Biochemist: The target is a MORN repeat protein from a Rhodospirillaceae bacterium: MRNKIFAAFIMLVALSNTVYSESLSGKQVVMRDGITYSKLTNEPYDGAVINFFPNGQLDYKGSFKNGRKEGIWVGYYLDGQLRFKGRYKNGKRHGRWETKTKFGQKKRWQSGLFKNDIRVSD

The starting nanobody is: QLQLVESGGGLVQAGGSMRLSCAASGSIDSFIHGWHRQAPGKQRELVAAIFNRMSNADDSVKGRFTISRDNTKNTVYLQMNSLKVEDTAVYYCARRRAVPNAKIYWGQGTQVTVSS

This is the structural model for those sequences.
């Protein structure tokens, strides 16, 4: 049953001549013991995630590699102001992070340069 | 004048499929495009949205509805499969920039009616 359903889904997507997205929502994934799994496959998720607020504004987007956050992640408040932007490597913050309140003020302890989830400078 | 023109609505039997199109008068790059629907007596609700190459759909239509885009035609699509009577609504396409307090541009709406 699973293989037939999965194969049919892939075949339907492959027949489309339009550009399509390959992403899941936050509700389509689940974290267990620090690893994020796809609810569709029950395997550690390798792919993009995107959420939108009910008003259509971008909530957040990012990606996972082997169930851990990877690459650039960005999130917004309901009104479109930046909430956070930064990079993950193997599930841990790595590189420059910007994190702000809903009034645009920098959250000092969650902003700056990170290595392996450790804030190493402003 | 930005214009969004929906097409593809109409009458369909339950279990059937339908594709809605939203043609924009200009480039669709750098915008969040969404499909919303409003059933009689209910509030307009987000059905699916796409930003760049990333998209998602509401839980109520997950697995049945897929949003996509064609940049060469400046068009955003909503493919609706396994339609149910409760999917009956006016469907609106919308666009907005991913910036604070962006104006939302709405299409005129297209009626989708699913008969049992």
């Amino acid at each position: 049953m699973r293989n037939k359903i999965f194969a049919a889904f892939i075949m339907l997507v492959a027949l489309s001549n339009t550009v399509y997205s390959e992403s899941l929502s936050g509700k389509q994934v689940v974290m267990r013991d620090g690893i994020t799994y796809s609810k569709l496959t029950n395997e550690p998720y390798d792919g993009a995630v995107i959420n939108f607020f009910p008003n259509g504004q971008l909530d957040y987007k990012g990606s996972f590699k082997n169930g851990r956050k990877e690459g650039i992640w960005v999130g917004y408040y309901l009104d479109g102001q930046l909430r956070f932007k930064g990079r993950y490597k193997n599930g841990k913050r790595h590189g420059r992070w910007e994190t702000k309140t809903k009034f645009g003020q920098k959250k000092r302890w969650q902003s700056g340069l990170f290595k392996n989830d450790i804030r190493v400078s402003d | 004048q930005l214009q969004l023109v929906e097409s593809g609505g109409g009458l369909v039997q339950a279990g059937g499929s339908m594709r809605l199109s939203c043609a924009a008068s200009g480039s669709i790059d750098s915008f969040i495009h969404g499909w919303h629907r409003q059933a009689p007596g209910k509030q307009r609700e987000l059905v699916a949205a796409i930003f760049n190459r990333m998209s998602n759909a509401d839980d109520s239509v997950k697995g049945r509805f897929t949003i996509s885009r064609d940049n060469t035609k400046n068009t955003v699509y909503l493919q609706m499969n396994s339609l149910k009577v409760e999917d009956t609504a006016v469907y609106y396409c919308a666009r907005r920039r991913a910036v604070p307090n962006a104006k939302i541009y709405w299409g005129q709406g297209t009626q989708v009616t699913v008969s049992s």

Structural biologist: All the structures and outcomes here are predictions rather than measurements, so real binding may differ.

Biochemist: Numbering each chain sequentially, the first design has F51L in the nanobody's CDR2. What does that do?

Structural biologist: F51 rests against target F52, L58 and K61. Predicted binding is about the same after the swap. Leucine keeps F52 and L58, suggesting that the ring is dispensable. The starting nanobody remains the template, the best design so far.

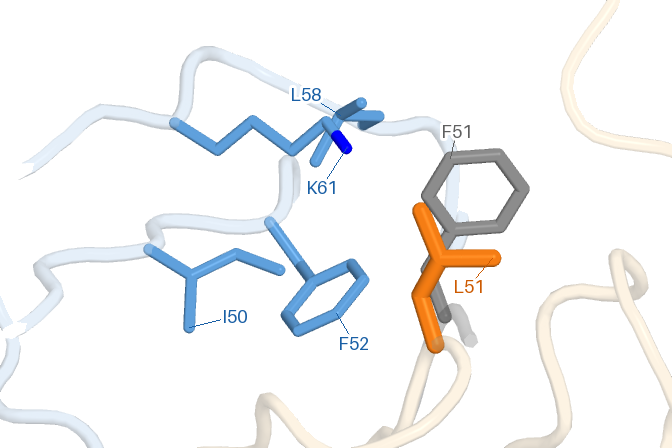
F51L beside target I50, F52, L58 and K61, with the old side chain gray, the new one orange and target residues blue. In every panel, a dashed line is a polar contact in that particular model; some don't hold up in repeat predictions, and the text doesn't count them.

Biochemist: What about A49L and S55G in CDR2, with R96Y in CDR3?

Structural biologist: A49 touches target F52, and S55 grazes target S21, S23 and I50. R96 hydrogen-bonds to the target's N55 backbone and lies against G56 and Q57. This design scores far below the template and has no reliable pose. Leucine may crowd target F52, but any of the swaps could be responsible.

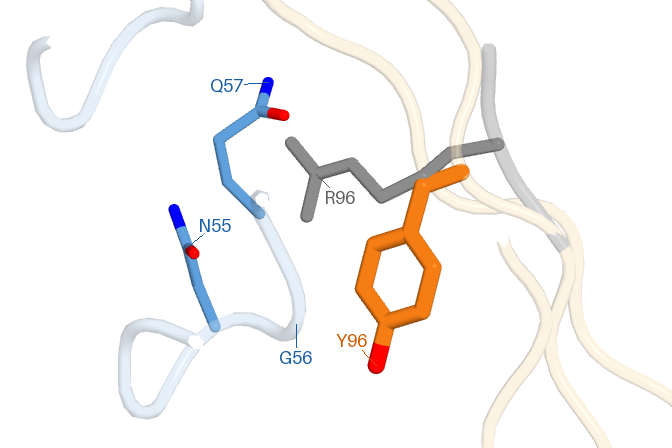
R96Y overlaid on the template's pose, near target N55, G56 and Q57.

Biochemist: And M54L in CDR2 with R96T?

Structural biologist: M54 covers target A48, V49, I50 and K61, while R96 meets the target's N55–Q57 loop. Predicted affinity hardly moves. Leucine keeps those contacts except V49, and threonine hydrogen-bonds to target Q57. New packing on target N55 and Y76 may offset a lost salt bridge between binder D59 and target K27.

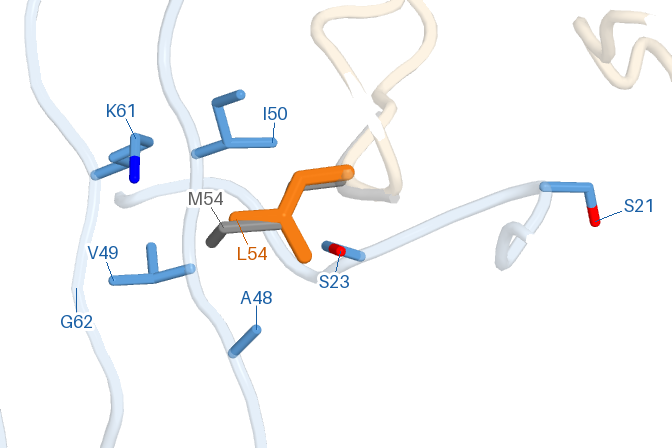
M54L among target S21, S23, A48, V49, I50, K61 and G62.

Biochemist: How does N56A in CDR2 fare?

Structural biologist: N56 hydrogen-bonds to the backbone of target L24 and I50. The design scores about level with the template. Alanine lies against target S25 and F52, so packing may make up for the missing hydrogen bonds.

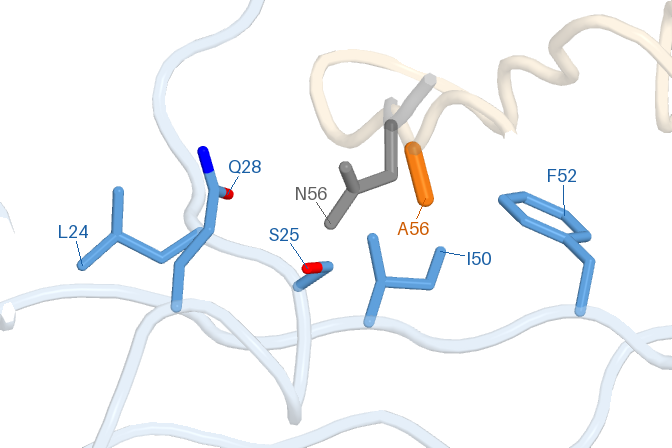
N56A near target L24, S25, Q28, I50 and F52.

Biochemist: Suppose A49V and N56G come with R97S in CDR3?

Structural biologist: A49 meets target F52, N56 makes those backbone bonds, and R97 only brushes target Q57. Predicted binding is far weaker. The nanobody cannot be placed with confidence, so there are no contacts to single out a cause.

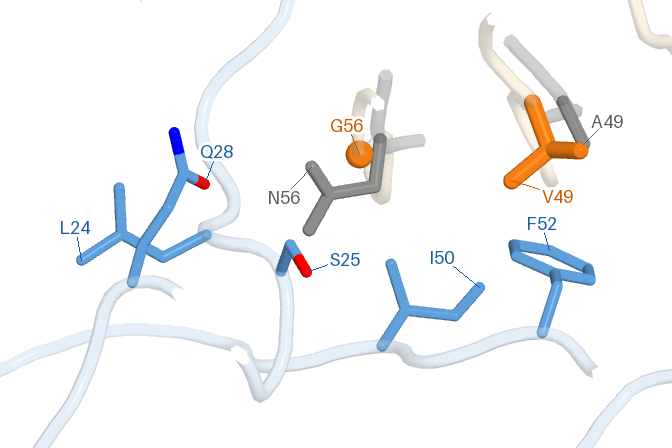
N56G and A49V with target L24, S25, Q28, I50 and F52.

Biochemist: What happens when M54L is paired with A98V in CDR3?

Structural biologist: M54 sits on the target strands around I50 and K61, and A98 just reaches target Q57. This design is predicted to bind better, and both swaps enter the template. L54 touches target S23, A48, I50 and K61, while V98 meets target Y76. Valine's extra nonpolar surface against that ring plausibly helps, though A98V is never tested alone.

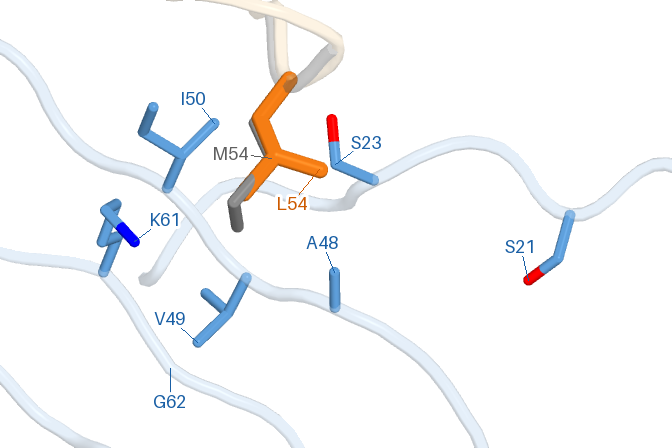
M54L with target S21, S23, A48, V49, I50, K61 and G62.

Biochemist: Next, R53D in CDR2 and A102I in CDR3?

Structural biologist: Neither old residue has a steady target contact in this template. Predicted affinity is essentially unchanged, so neither swap is kept. D53 makes a backbone hydrogen bond to target S21, which needs no particular side chain, and I102 finds no lasting partner.

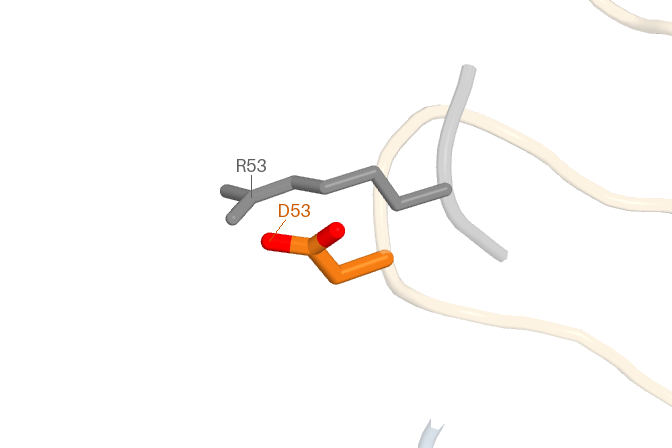
A close-up of R53D.

Biochemist: What does P100F do in CDR3?

Structural biologist: P100 lies against target G80 and Q81. The design scores about the same as the template, which stays. Phenylalanine touches target D79 and Q81, a polar loop that probably offers a large ring little extra.

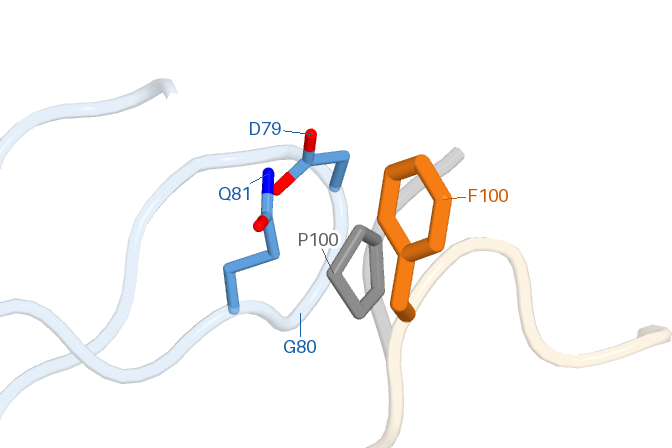
P100F beside target D79, G80 and Q81.

Biochemist: And F51L, N56A and R96T together?

Structural biologist: F51 contacts target F52, L58 and K61. N56 touches target S25 and F52 and bonds to the I50 backbone, while R96 holds the target's N55–Q57 loop. Predicted affinity increases, making this the template. L51 fits against target I50, F52 and L58, A56 touches target F52, and T96 hydrogen-bonds to target Q57. Binder H36 also reaches target N55. Smaller side chains may let the surfaces settle together. Each swap appears earlier in a design with no clear gain, so the combination or the changed template seems to matter.

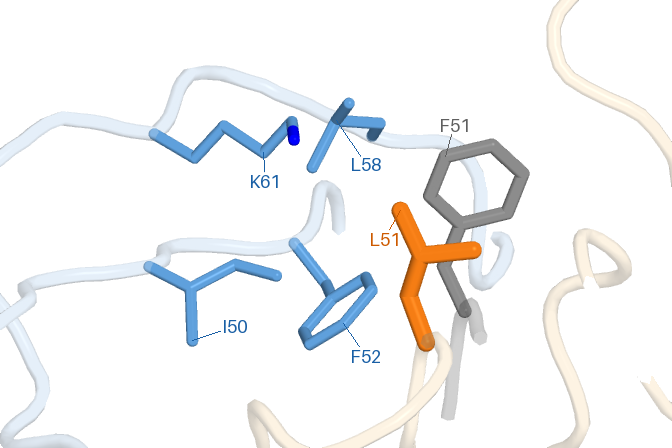
F51L against target I50, F52, L58 and K61.

Biochemist: How about I32Y in CDR1 with L51I?

Structural biologist: I32 contacts target F52, Q57 and L58, and L51 shares that patch, along with target I50. The pair is predicted to destabilize the complex greatly, leaving no dependable pose. Tyrosine may be too large, or isoleucine's branch near the backbone may fit poorly.

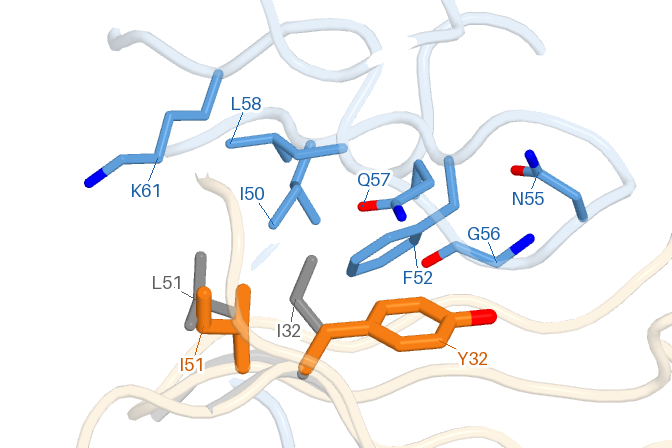
I32Y and L51I overlaid on the template's pose, with target I50, F52, N55, G56, Q57, L58 and K61.

Biochemist: What comes of V99G in CDR3?

Structural biologist: V99 only skims target D79 and G80. Predicted binding is stronger, and the swap joins the template. Glycine itself hardly touches the target, but binder L54, A56 and P100 gain contact with target K61, S25 and G80, respectively. Some packing on target Q57 and Q81 goes, as does a backbone bond to D79. Glycine's flexibility may let the loop sit more comfortably.

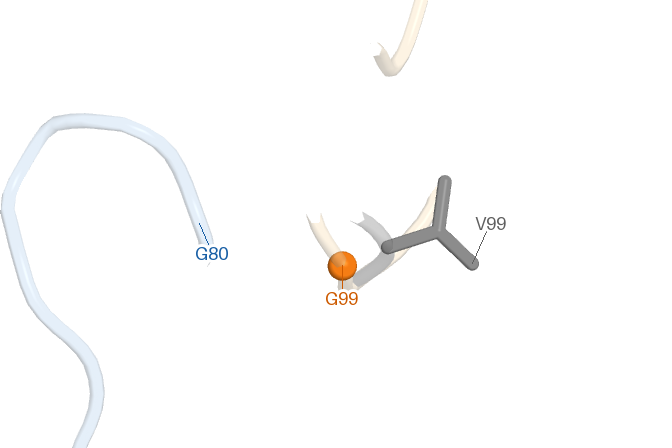
V99G near target G80.

Biochemist: And L54N?

Structural biologist: L54 nestles among target S23, A48, I50 and K61. Predicted affinity decreases sharply, and no trustworthy pose emerges. Asparagine is close to leucine in size, so the likely problem is a polar amide on a largely nonpolar surface.

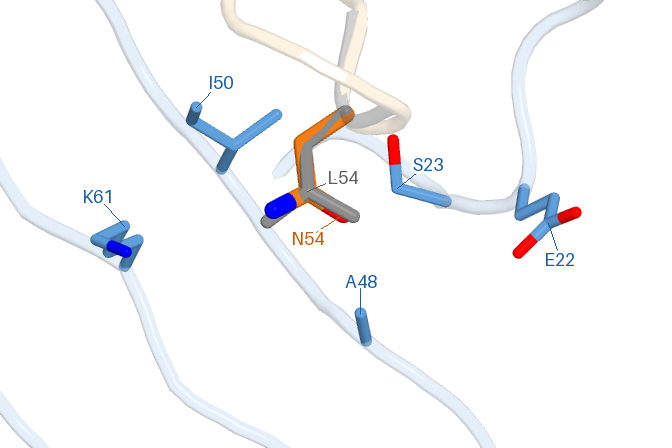
L54N overlaid on the template's pose, near target E22, S23, A48, I50 and K61.

Biochemist: What about A49L, A56M and R97T?

Structural biologist: Both alanines touch target F52, A56 also meets target S25, and R97 grazes target Q57. The design is predicted to bind far worse, with its placement uncertain. Crowding around target F52 is plausible, but cannot be separated from the loss of arginine.

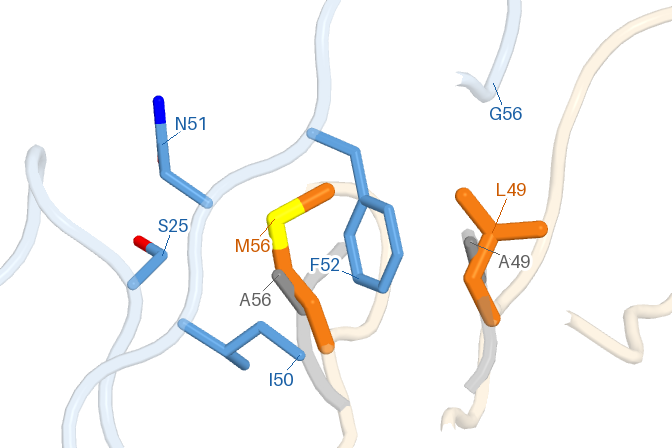
A56M and A49L with target S25, I50, N51, F52 and G56.

Biochemist: What does R97T do alone?

Structural biologist: R97 has just that glancing contact with target Q57. Yet the design scores far below the template and lacks a reliable pose. The contacts don't explain this, though arginine might support the shape of CDR3. The earlier designs that replace R97 therefore say little about their other swaps.

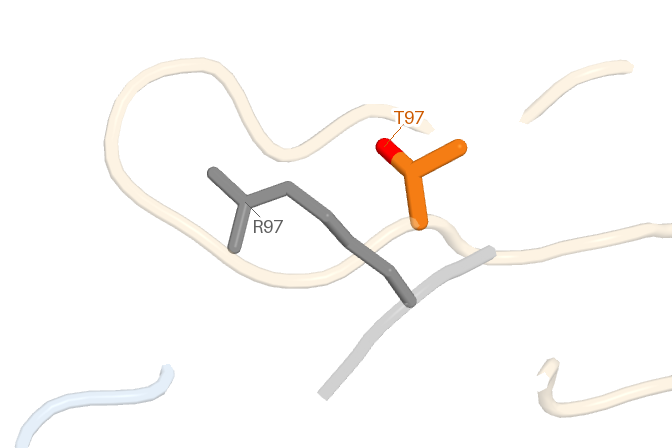
R97T overlaid on the template's pose.

Biochemist: How do R53G and P100G fare?

Structural biologist: In this template R53 lies against target E22, forming a salt bridge and a backbone hydrogen bond, and P100 touches target G80. Predicted binding is weaker. G53 has no steady contact, G100 bonds backbone to backbone with target G80, and binder residues 54 to 56 each lose some contact. Since R53D is tolerated in an earlier template, added flexibility at either site may matter more than the lost charge.

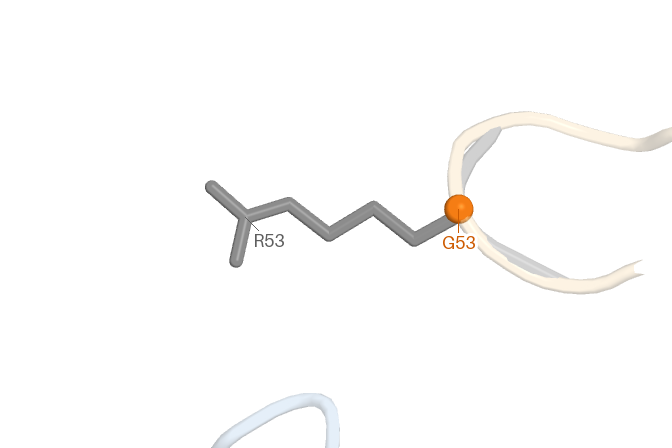
R53G, with the template overlaid on the new pose.

Biochemist: And L51Q?

Structural biologist: L51 now contacts target I50, F52, L58 and K61. The swap is predicted to destabilize the complex. Glutamine hydrogen-bonds to target K61 but gives up the packing, apparently a poor trade on this hydrophobic patch.

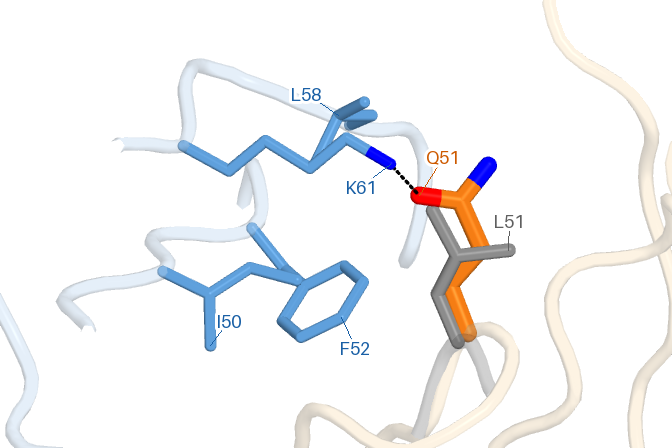
L51Q beside target I50, F52, L58 and K61.

Biochemist: What happens with S55L and G99Q?

Structural biologist: S55 hydrogen-bonds to target S21 and, through the backbone, to S23. G99 lightly touches target Q57, D79 and G80. Predicted affinity decreases greatly, and the pose shifts. L55 keeps the S23 bond but merely rests on S21, while Q99 makes little contact. Binder L51 and L54 lose target K61 and A48, respectively, and R53 loses its backbone bond to target E22. Losing serine's hydroxyl, glycine's freedom or both could be the cause.

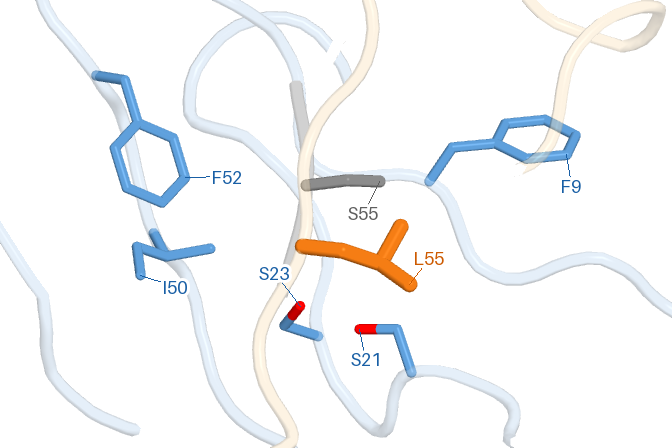
S55L near target F9, S21, S23, I50 and F52.

Biochemist: Which design is best overall?

Structural biologist: The template carrying F51L, M54L, N56A, R96T, A98V and V99G. It is predicted to bind far better than the starting nanobody, and its interface is modelled with confidence: QLQLVESGGGLVQAGGSMRLSCAASGSIDSFIHGWHRQAPGKQRELVAAILNRLSAADDSVKGRFTISRDNTKNTVYLQMNSLKVEDTAVYYCARTRVGPNAKIYWGQGTQVTVSS

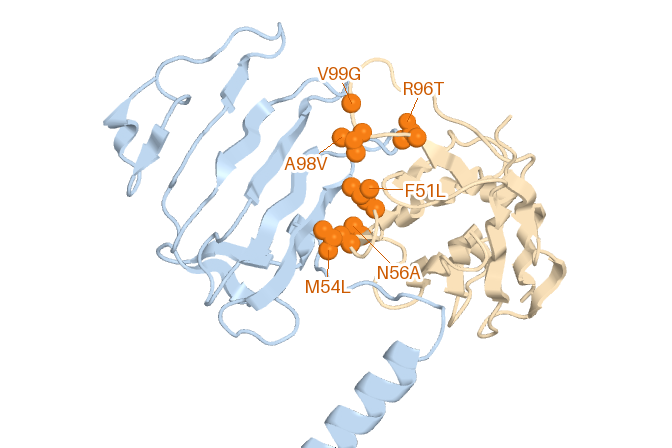
The final complex, with the target pale blue, the binder pale orange and side chains that differ from the start as orange spheres.

Biochemist: So what does this target want from a binder?

Structural biologist: The predictions favor nonpolar cover for the target's A48, I50, F52 and L58, supplied by binder I32, A49, L51, L54 and A56. That means medium-sized hydrophobic side chains at 32, 51 and 54, and probably small ones at 49 and 56, although bulkier residues there are never tested alone.

Around that core, the favored design is more polar: binder R53 pairs with target E22, S55 with target S21 and S23, and framework D59 with target K27. In CDR3, the predictions favor keeping arginine at 97 and having glycine at 99, despite their scant contact. Threonine at 96 and valine at 98, the latter against target L58 and Y76, are supported only in combination with other swaps.

The clearest things to avoid are polar amides at 51 or 54 and threonine at 97. Bulk at 32 or 55 and glycine at 53 or 100 also look risky, though that evidence comes from paired swaps.